User: The target is 3-oxoacyl-ACP synthase from Bacillus, possibly just one domain of it, and the binder is an 85-residue minibinder.

Target sequence: MNNTNMPKGRGMVKWTPFAAMTEQFDGIREIIKEKNKVARPILTSEEIELIENMLLCSLLSEEEVLITYYEDGYLLTNYMTVTDIDPLNCSILCTDAFYNRITLKFMDVVDAK

Starting binder sequence: SSEEAGVAYAITFFLRIVSLLRLAMREEPEMAEKWFRFASRVFGETRDAIIEKIGDMELLRELEREYEQAKREYLRFRRRYRAAQ

This is the structural model for those sequences.
């Protein structure tokens, strides 16, 4: 019974079913990820103004804010400090707790508190 | 166009910053300098974008008037604030 998958070209024994099973599981994961996607939230102008004010306060006070943003069908939430705001490009630069720099478009930010 | 939308947003954003600067001078005076420096940077960038991408001289003059008024208010505030320190 050759259900064991081993990458081709490794070792003295070659089993191709493992690579095929891995591809099936990746396909299943993709289906589940697509099923769980949500639509981009629609914000009122009042909600947008509150978000902008919170982002401005983070920038000038150098304090963390809890940002929720939309990315490829998912809402992601992280504590970040806003380090720059570029209104002409409608974008912000943030630093997360791991010191990663993340650029977000204003339209992708759906909450800041 | 996309460029015109970006400039329109930047103008609105600048006016909001000026409003927040005015609030800070009343309620959080220690932060007023940071708000003014940020307002000045956004003004300069927005002015340059109007000149380069829009070319509307009346819009440019209106933006300059708003900034000069905010600057005069801030300089009066700063003199009073420093005198009280």
């Amino acid at each position: 019974m050759n259900n064991t998958n081993m990458p081709k070209g490794r070792g003295m024994v070659k089993w191709t079913p493992f690579a095929a099973m891995t591809e099936q599981f990746d396909g299943i994961r993709e289906i589940i990820k697509e099923k769980n996607k949500v639509a981009r939230p629609i914000l009122t102008s009042e909600e947008i103004e509150l978000i902008e004010n919170m982002l401005l306060c983070s920038l000038l006070s150098e304090e963390e804010v809890l940002i929720t943003y939309y990315e490829d069908g998912y809402l992601l939430t992280n504590y970040m400090t806003v380090t720059d705001i570029d209104p002409l490009n409608c974008s912000i630069l943030c630093t997360d707790a791991f010191y990663n720099r993340i650029t977000l478009k204003f339209m992708d930010v759906v909450d800041a508190k | 166009s996309s460029e015109e939308a970006g400039v329109a947003y930047a103008i609105t954003f600048f006016l909001r910053i000026v409003s927040l600067l005015r609030l800070a001078m009343r309620e959080e005076p220690e932060m007023a300098e940071k708000w003014f420096r940020f307002a000045s940077r956004v003004f300069g960038e927005t002015r340059d974008a109007i000149i380069e991408k829009i070319g509307d001289m009346e819009l440019l003059r209106e933006l300059e008037r708003e900034y000069e008024q905010a600057k005069r208010e801030y300089l009066r505030f700063r003199r009073r604030y420093r005198a009280a320190q």

What does the site look like?

Reply: A helical stretch of the target presents Glu49, Glu52, Asn53, Leu56, Cys57, Leu59 and Leu60. Alongside lie Asp84, Ile85 and Cys90 in strands, Pro87 and Leu88 in a loop, and Phe106 in another helical segment. The structures and binding effects described here are all predictions, not measurements. Each mutant is compared with the reference, the best design so far, which is initially the starting binder.

User: Does the p.Lys34Phe mutant hold on to the target more tightly?

Reply: Seemingly not; its predicted grip loosens. Lys34, on the binder's second helix, only grazes the target's Leu60 and Glu62. With phenylalanine there, the binder cannot be placed reliably. A rigid ring may fit this edge poorly, though such faint contacts explain little.

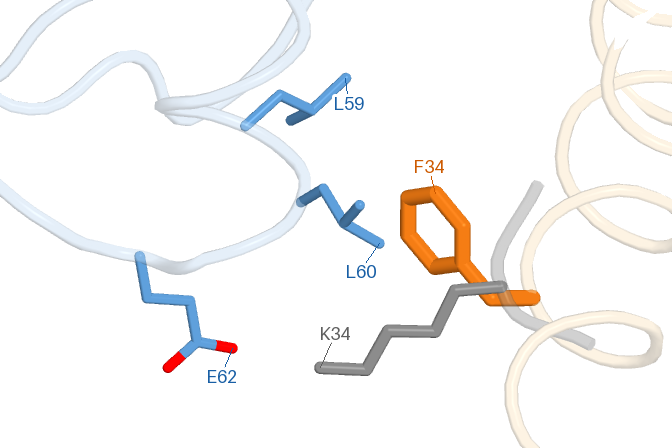
Close-up of p.Lys34Phe, with the old side chain in gray, the new one in orange, and target residues Leu59, Leu60 and Glu62 in blue. Dashes in these pictures mark polar contacts in a single prediction; the text goes by what most predictions agree on, which may be fewer bonds.

User: I'm thinking about p.Arg41Phe for the binder. Worth it?

Reply: Probably not; binding is predicted to fall sharply. Arg41, on the second helix, forms a salt bridge with the target's Asp84 and a hydrogen bond to the backbone of its Ile85. Phenylalanine can supply neither, which probably accounts for the loss, although the mutant's position on the target is uncertain.

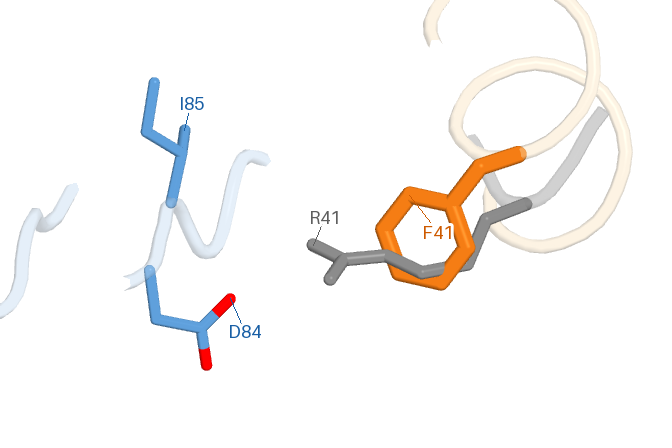
The p.Arg41Phe change beside target residues Asp84 and Ile85.

User: Tell me what p.Glu45Tyr does to affinity for the target.

Reply: It lowers the predicted affinity. Glu45, also on the second helix, just brushes the target's Leu88. Tyrosine could in principle cover a leucine, but no dependable arrangement of the complex emerges, and the contacts leave the decline unexplained.

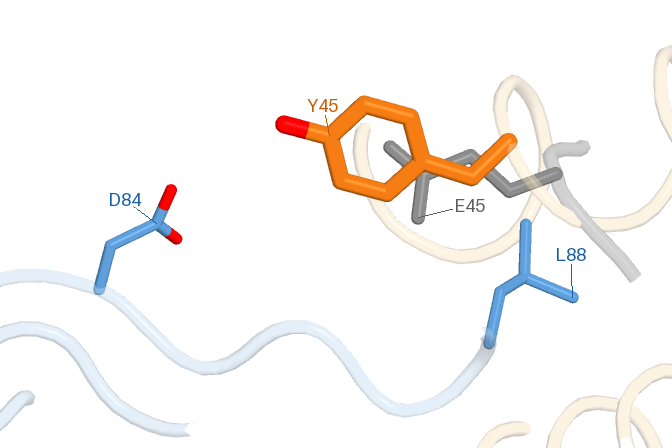
The p.Glu45Tyr change with target residues Asp84 and Leu88.

User: Does p.Tyr9Glu give a tighter hold?

Reply: Seemingly not; the modelled hold is far weaker. Tyr9, on the first helix, lies against the target's Pro87, Cys90 and Phe106, and both touches and hydrogen-bonds to its Glu52. The mutant has no trustworthy bound structure. Glutamate likely suffers from removing a ring from a nonpolar patch while bringing negative charge near Glu52.

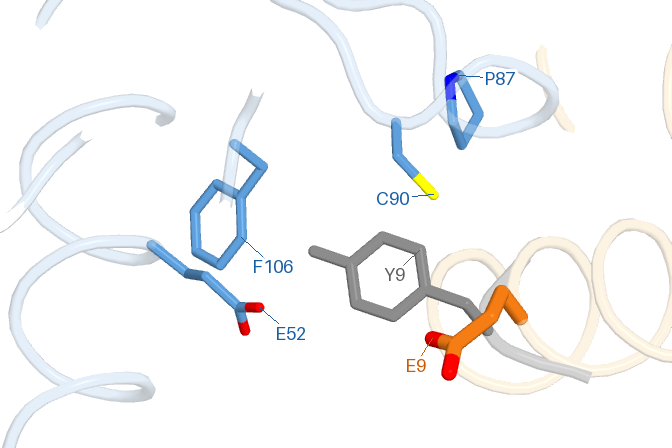
The p.Tyr9Glu change among target residues Glu52, Pro87, Cys90 and Phe106.

User: Is p.Ala49Leu worth making?

Reply: Probably not; a large drop in binding is expected. Ala49, on the second helix, rests against the target's Leu88. How the leucine mutant would dock is unclear, but a reasonable inference is that this spot has room for a methyl group and little more.

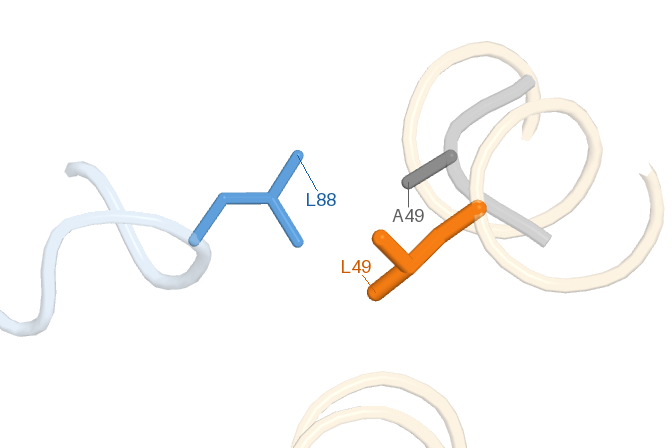
The p.Ala49Leu change next to target residue Leu88.

User: What does p.Phe13Tyr do to affinity?

Reply: It lowers it, by prediction. Phe13, on the first helix, nestles against the target's Leu56, Ile85 and Pro87. Tyrosine adds length and a hydroxyl that may be costly to bury among these nonpolar side chains. That remains a guess, since the mutant has no reliable placement.

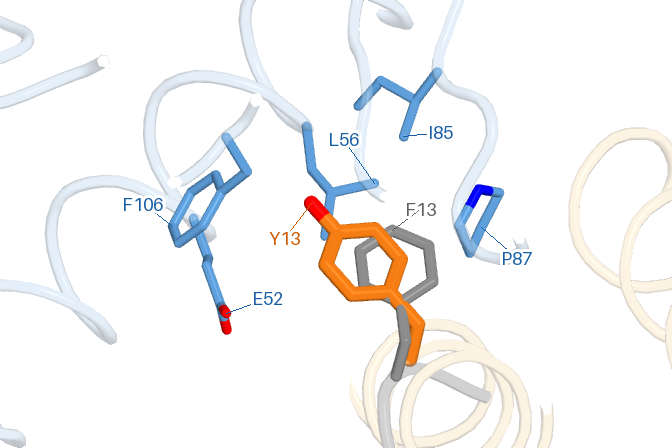
The p.Phe13Tyr change with target residues Glu52, Leu56, Ile85, Pro87 and Phe106.

User: Does the p.Arg16Tyr mutant grip more firmly?

Reply: Seemingly not; its computed grip loosens greatly. Arg16, on the first helix, leans on the target's Glu49 and forms salt bridges with it and Glu52. Tyrosine trades a flexible, charged chain for a stiff, neutral ring and leaves the docking uncertain. This mutant alone cannot separate the effects of charge and shape.

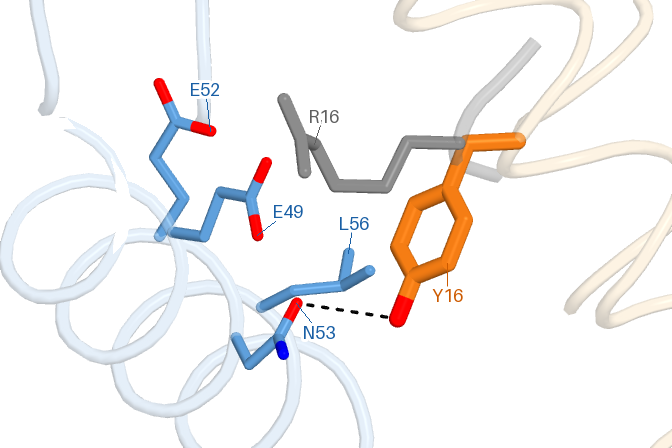
The p.Arg16Tyr change facing target residues Glu49, Glu52, Asn53 and Leu56.

User: How about p.Tyr9Phe? Worth it?

Reply: Probably, yes. A gain in binding is predicted, and this mutant replaces the starting binder as the reference. The ring gives up its hydrogen bond and packing with the target's Glu52 but stays against Pro87, Cys90 and Phe106. The binder's Phe13 now reaches target Phe106 too. The hydroxyl may cost more in lost contact with water than its hydrogen bond repays.

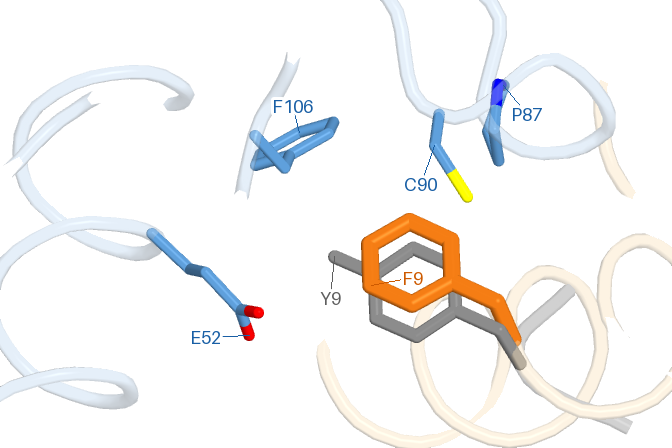
The p.Tyr9Phe change among target residues Glu52, Pro87, Cys90 and Phe106.

User: Tell me what p.Leu15Arg does to affinity.

Reply: It raises the predicted affinity, so Arg15 joins Phe9 in the reference. Neither leucine nor arginine at this first-helix position makes lasting contact with the target, so the contacts do not explain the gain. Longer-range attraction to the acidic site is one possibility.

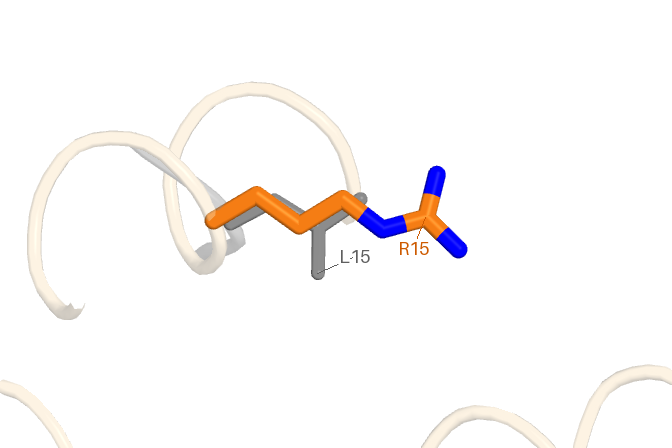
The p.Leu15Arg change, with no target residue near enough to be drawn.

User: Does p.Phe9Tyr tighten the hold now that Arg15 is present?

Reply: Seemingly not; the predicted hold weakens, and Phe9 stays. Tyrosine regains the hydrogen bond to the target's Glu52 and keeps the ring's other partners. However, the binder's Ala10 and Val42 lose touch with target Pro87, and binder Phe13 with target Phe106. Accommodating the hydroxyl appears to disturb the surrounding fit.

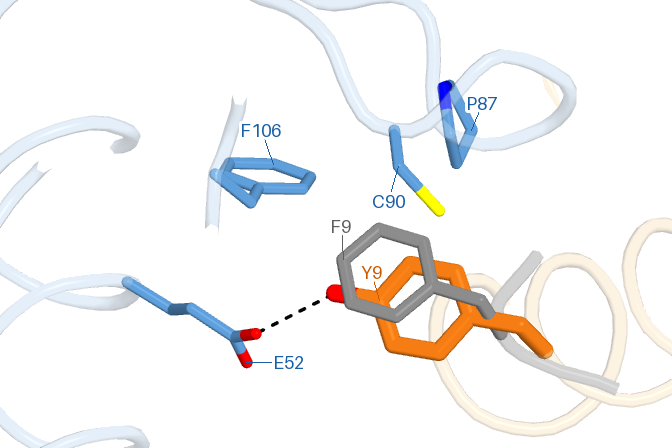
The p.Phe9Tyr change with target residues Glu52, Pro87, Cys90 and Phe106.

User: I'm considering p.Phe13Ile. Is it worthwhile?

Reply: Probably, yes. A large gain in binding is predicted, and Ile13 enters the reference. Phe13 touches the target's Glu52, Leu56, Ile85, Pro87 and Phe106, whereas isoleucine keeps only Glu52 and Pro87. Elsewhere, binder Trp35 gains contact with target Cys57 and binder Phe38 with target Ile85, while binder Glu45 no longer sits near the like charge of target Asp86. A smaller nonpolar residue may let the helices settle better, which also fits the poorer result with tyrosine.

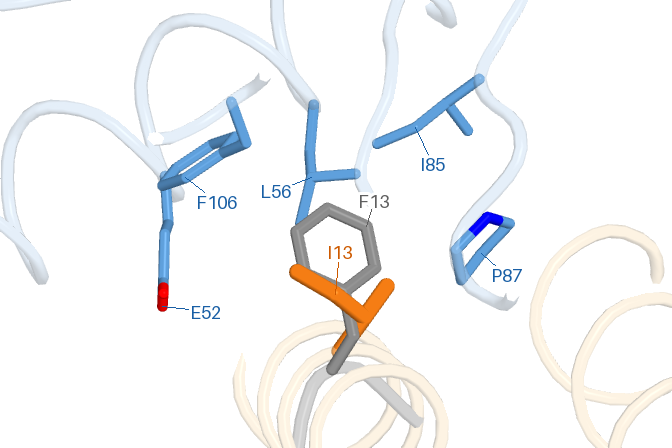
The p.Phe13Ile change among target residues Glu52, Leu56, Ile85, Pro87 and Phe106.

User: What happens to affinity with p.Phe9Trp?

Reply: It is predicted to fall, so the reference keeps Phe9. Tryptophan retains the target's Pro87, Cys90 and Phe106 and adds Glu52, so the contacts alone do not account for the decline. Taken with tyrosine and glutamate, it suggests that this patch prefers a modest, wholly nonpolar ring.

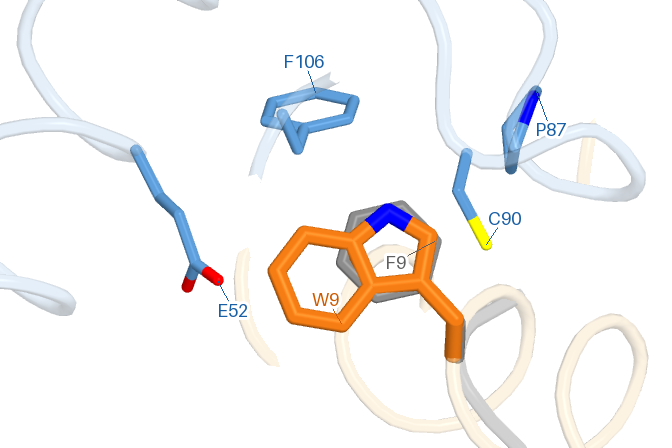
The p.Phe9Trp change beside target residues Glu52, Pro87, Cys90 and Phe106.

User: Does the p.Phe38Leu mutant hold on more tightly?

Reply: Seemingly yes; its modelled grip tightens, and it becomes the reference. Phe38, on the second helix, spans the target's Leu56, Leu59, Leu60 and Ile85, while leucine meets just Leu59 and Leu60. Reduced contact is no explanation in itself, but the smaller side chain may sit more comfortably against the target's helix.

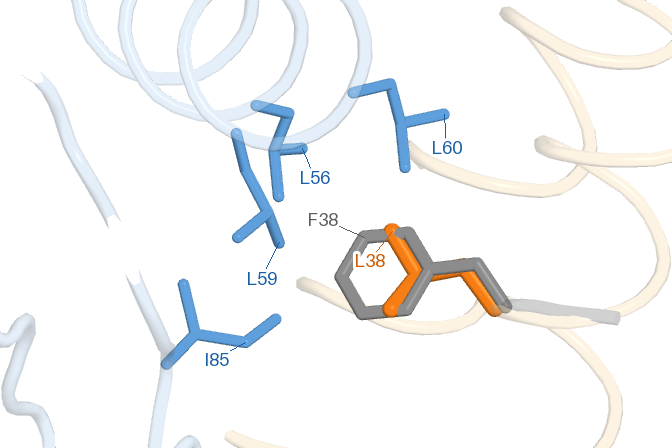
The p.Phe38Leu change with target residues Leu56, Leu59, Leu60 and Ile85.

User: Would p.Lys34Gly be worth it?

Reply: Not for binding; essentially no difference is expected, and Lys34 stays. In the reference, lysine lies against the target's Leu60. Glycine hardly reaches that residue, and the binder's Leu38 loses it as well. The lysine side chain thus seems dispensable, even though phenylalanine is poorly tolerated here in the starting binder.

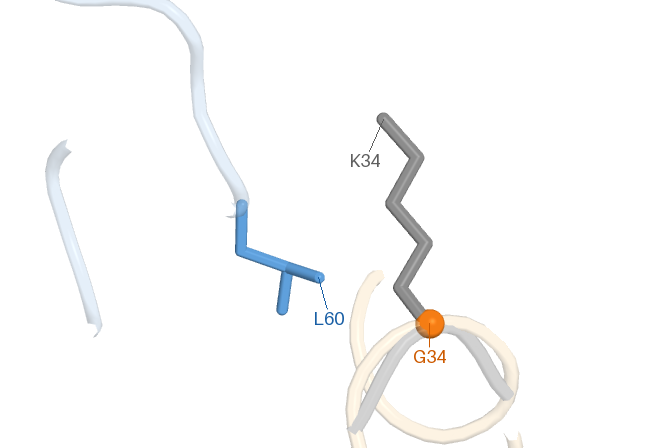
The p.Lys34Gly change next to target residue Leu60.

User: Tell me how p.Arg16Leu affects affinity.

Reply: It leaves the predicted affinity about the same, so Arg16 remains. Arginine lies along the target's Glu49, Glu52, Asn53 and Leu56, with salt bridges to the glutamates. Leucine loses the bridges and Asn53 but touches the rest, while binder Leu20 parts from target Leu56. Charge therefore looks optional in this reference, and tyrosine's large loss may reflect its shape, though that mutant has a different background.

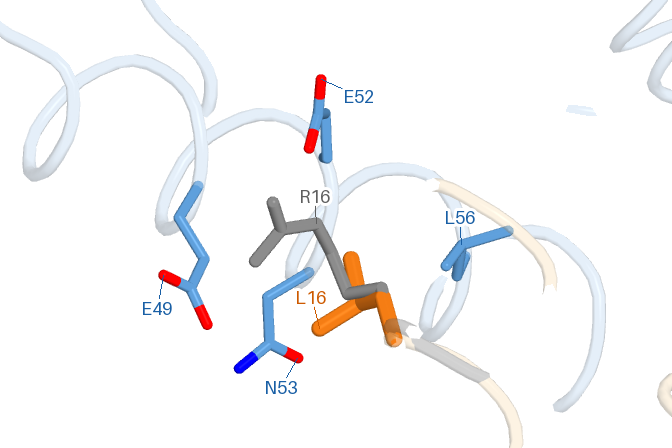
The p.Arg16Leu change facing target residues Glu49, Glu52, Asn53 and Leu56.

User: Does p.Gly6Ala strengthen the grip?

Reply: Seemingly not; the computed grip stays similar, and Gly6 is kept. At this first-helix position, glycine and alanine both merely skim the target's Pro87 and Leu88. The added methyl group apparently neither fills useful space nor gets in the way.

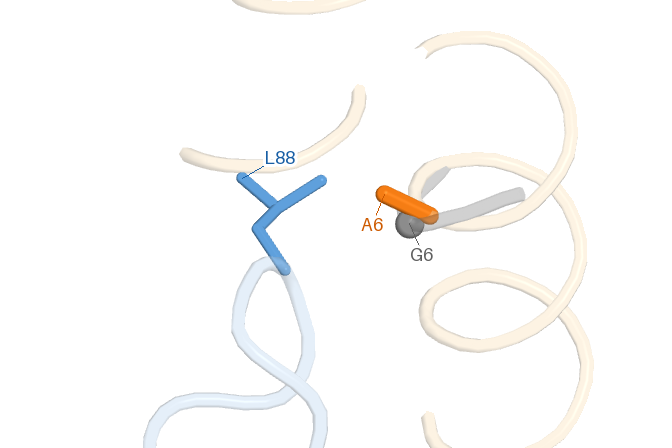
The p.Gly6Ala change near target residue Leu88.

User: Which design ranks best overall?

Reply: The one combining p.Tyr9Phe, p.Phe13Ile, p.Leu15Arg and p.Phe38Leu. It is predicted to bind far better than the starting binder, and its interface is modelled with confidence.

Its sequence is: SSEEAGVAFAITIFRRIVSLLRLAMREEPEMAEKWFRLASRVFGETRDAIIEKIGDMELLRELEREYEQAKREYLRFRRRYRAAQ

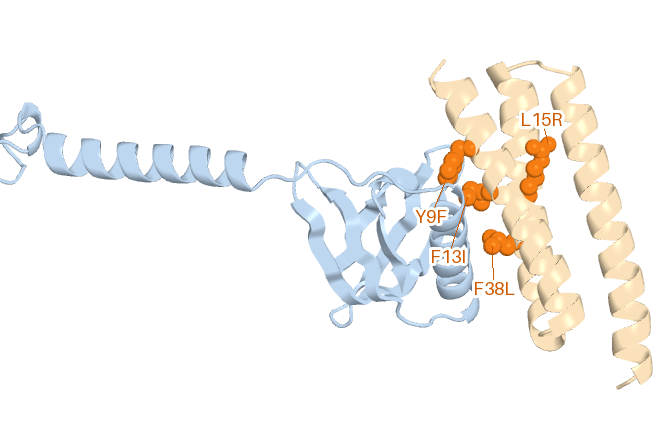
The whole final complex, with the target in pale blue, the binder in pale orange, and side chains that differ from the start as orange spheres.

User: What does this target want from a binder?

Reply: The predictions favor a nonpolar face of carefully sized side chains, with polar contacts alongside. On the first helix, that means Phe9 against the target's Pro87, Cys90 and Phe106, and a compact Ile13 against its Glu52, Pro87 and, in the final complex, Phe106. On the second, it means Leu38 against the target's Leu59 and Leu60, a small Ala49 against its Leu88, and Arg41 to engage its Asp84 and Ile85 backbone.

The binder's Ala10 and Val42 also cover the target's loop, and binder Ile17, Leu20, Met31 and Trp35 line the target's helix, though no mutant tests them. Binder position 16 accepts arginine or leucine, and position 15 does better with arginine than leucine despite lacking steady contact.

The predictions disfavor glutamate, tyrosine or tryptophan at binder position 9, the aromatic residues tried at 13, 16, 34, 38, 41 and 45, and leucine's bulk at 49. Against this target, they tend to favor a comfortable fit over a larger side chain.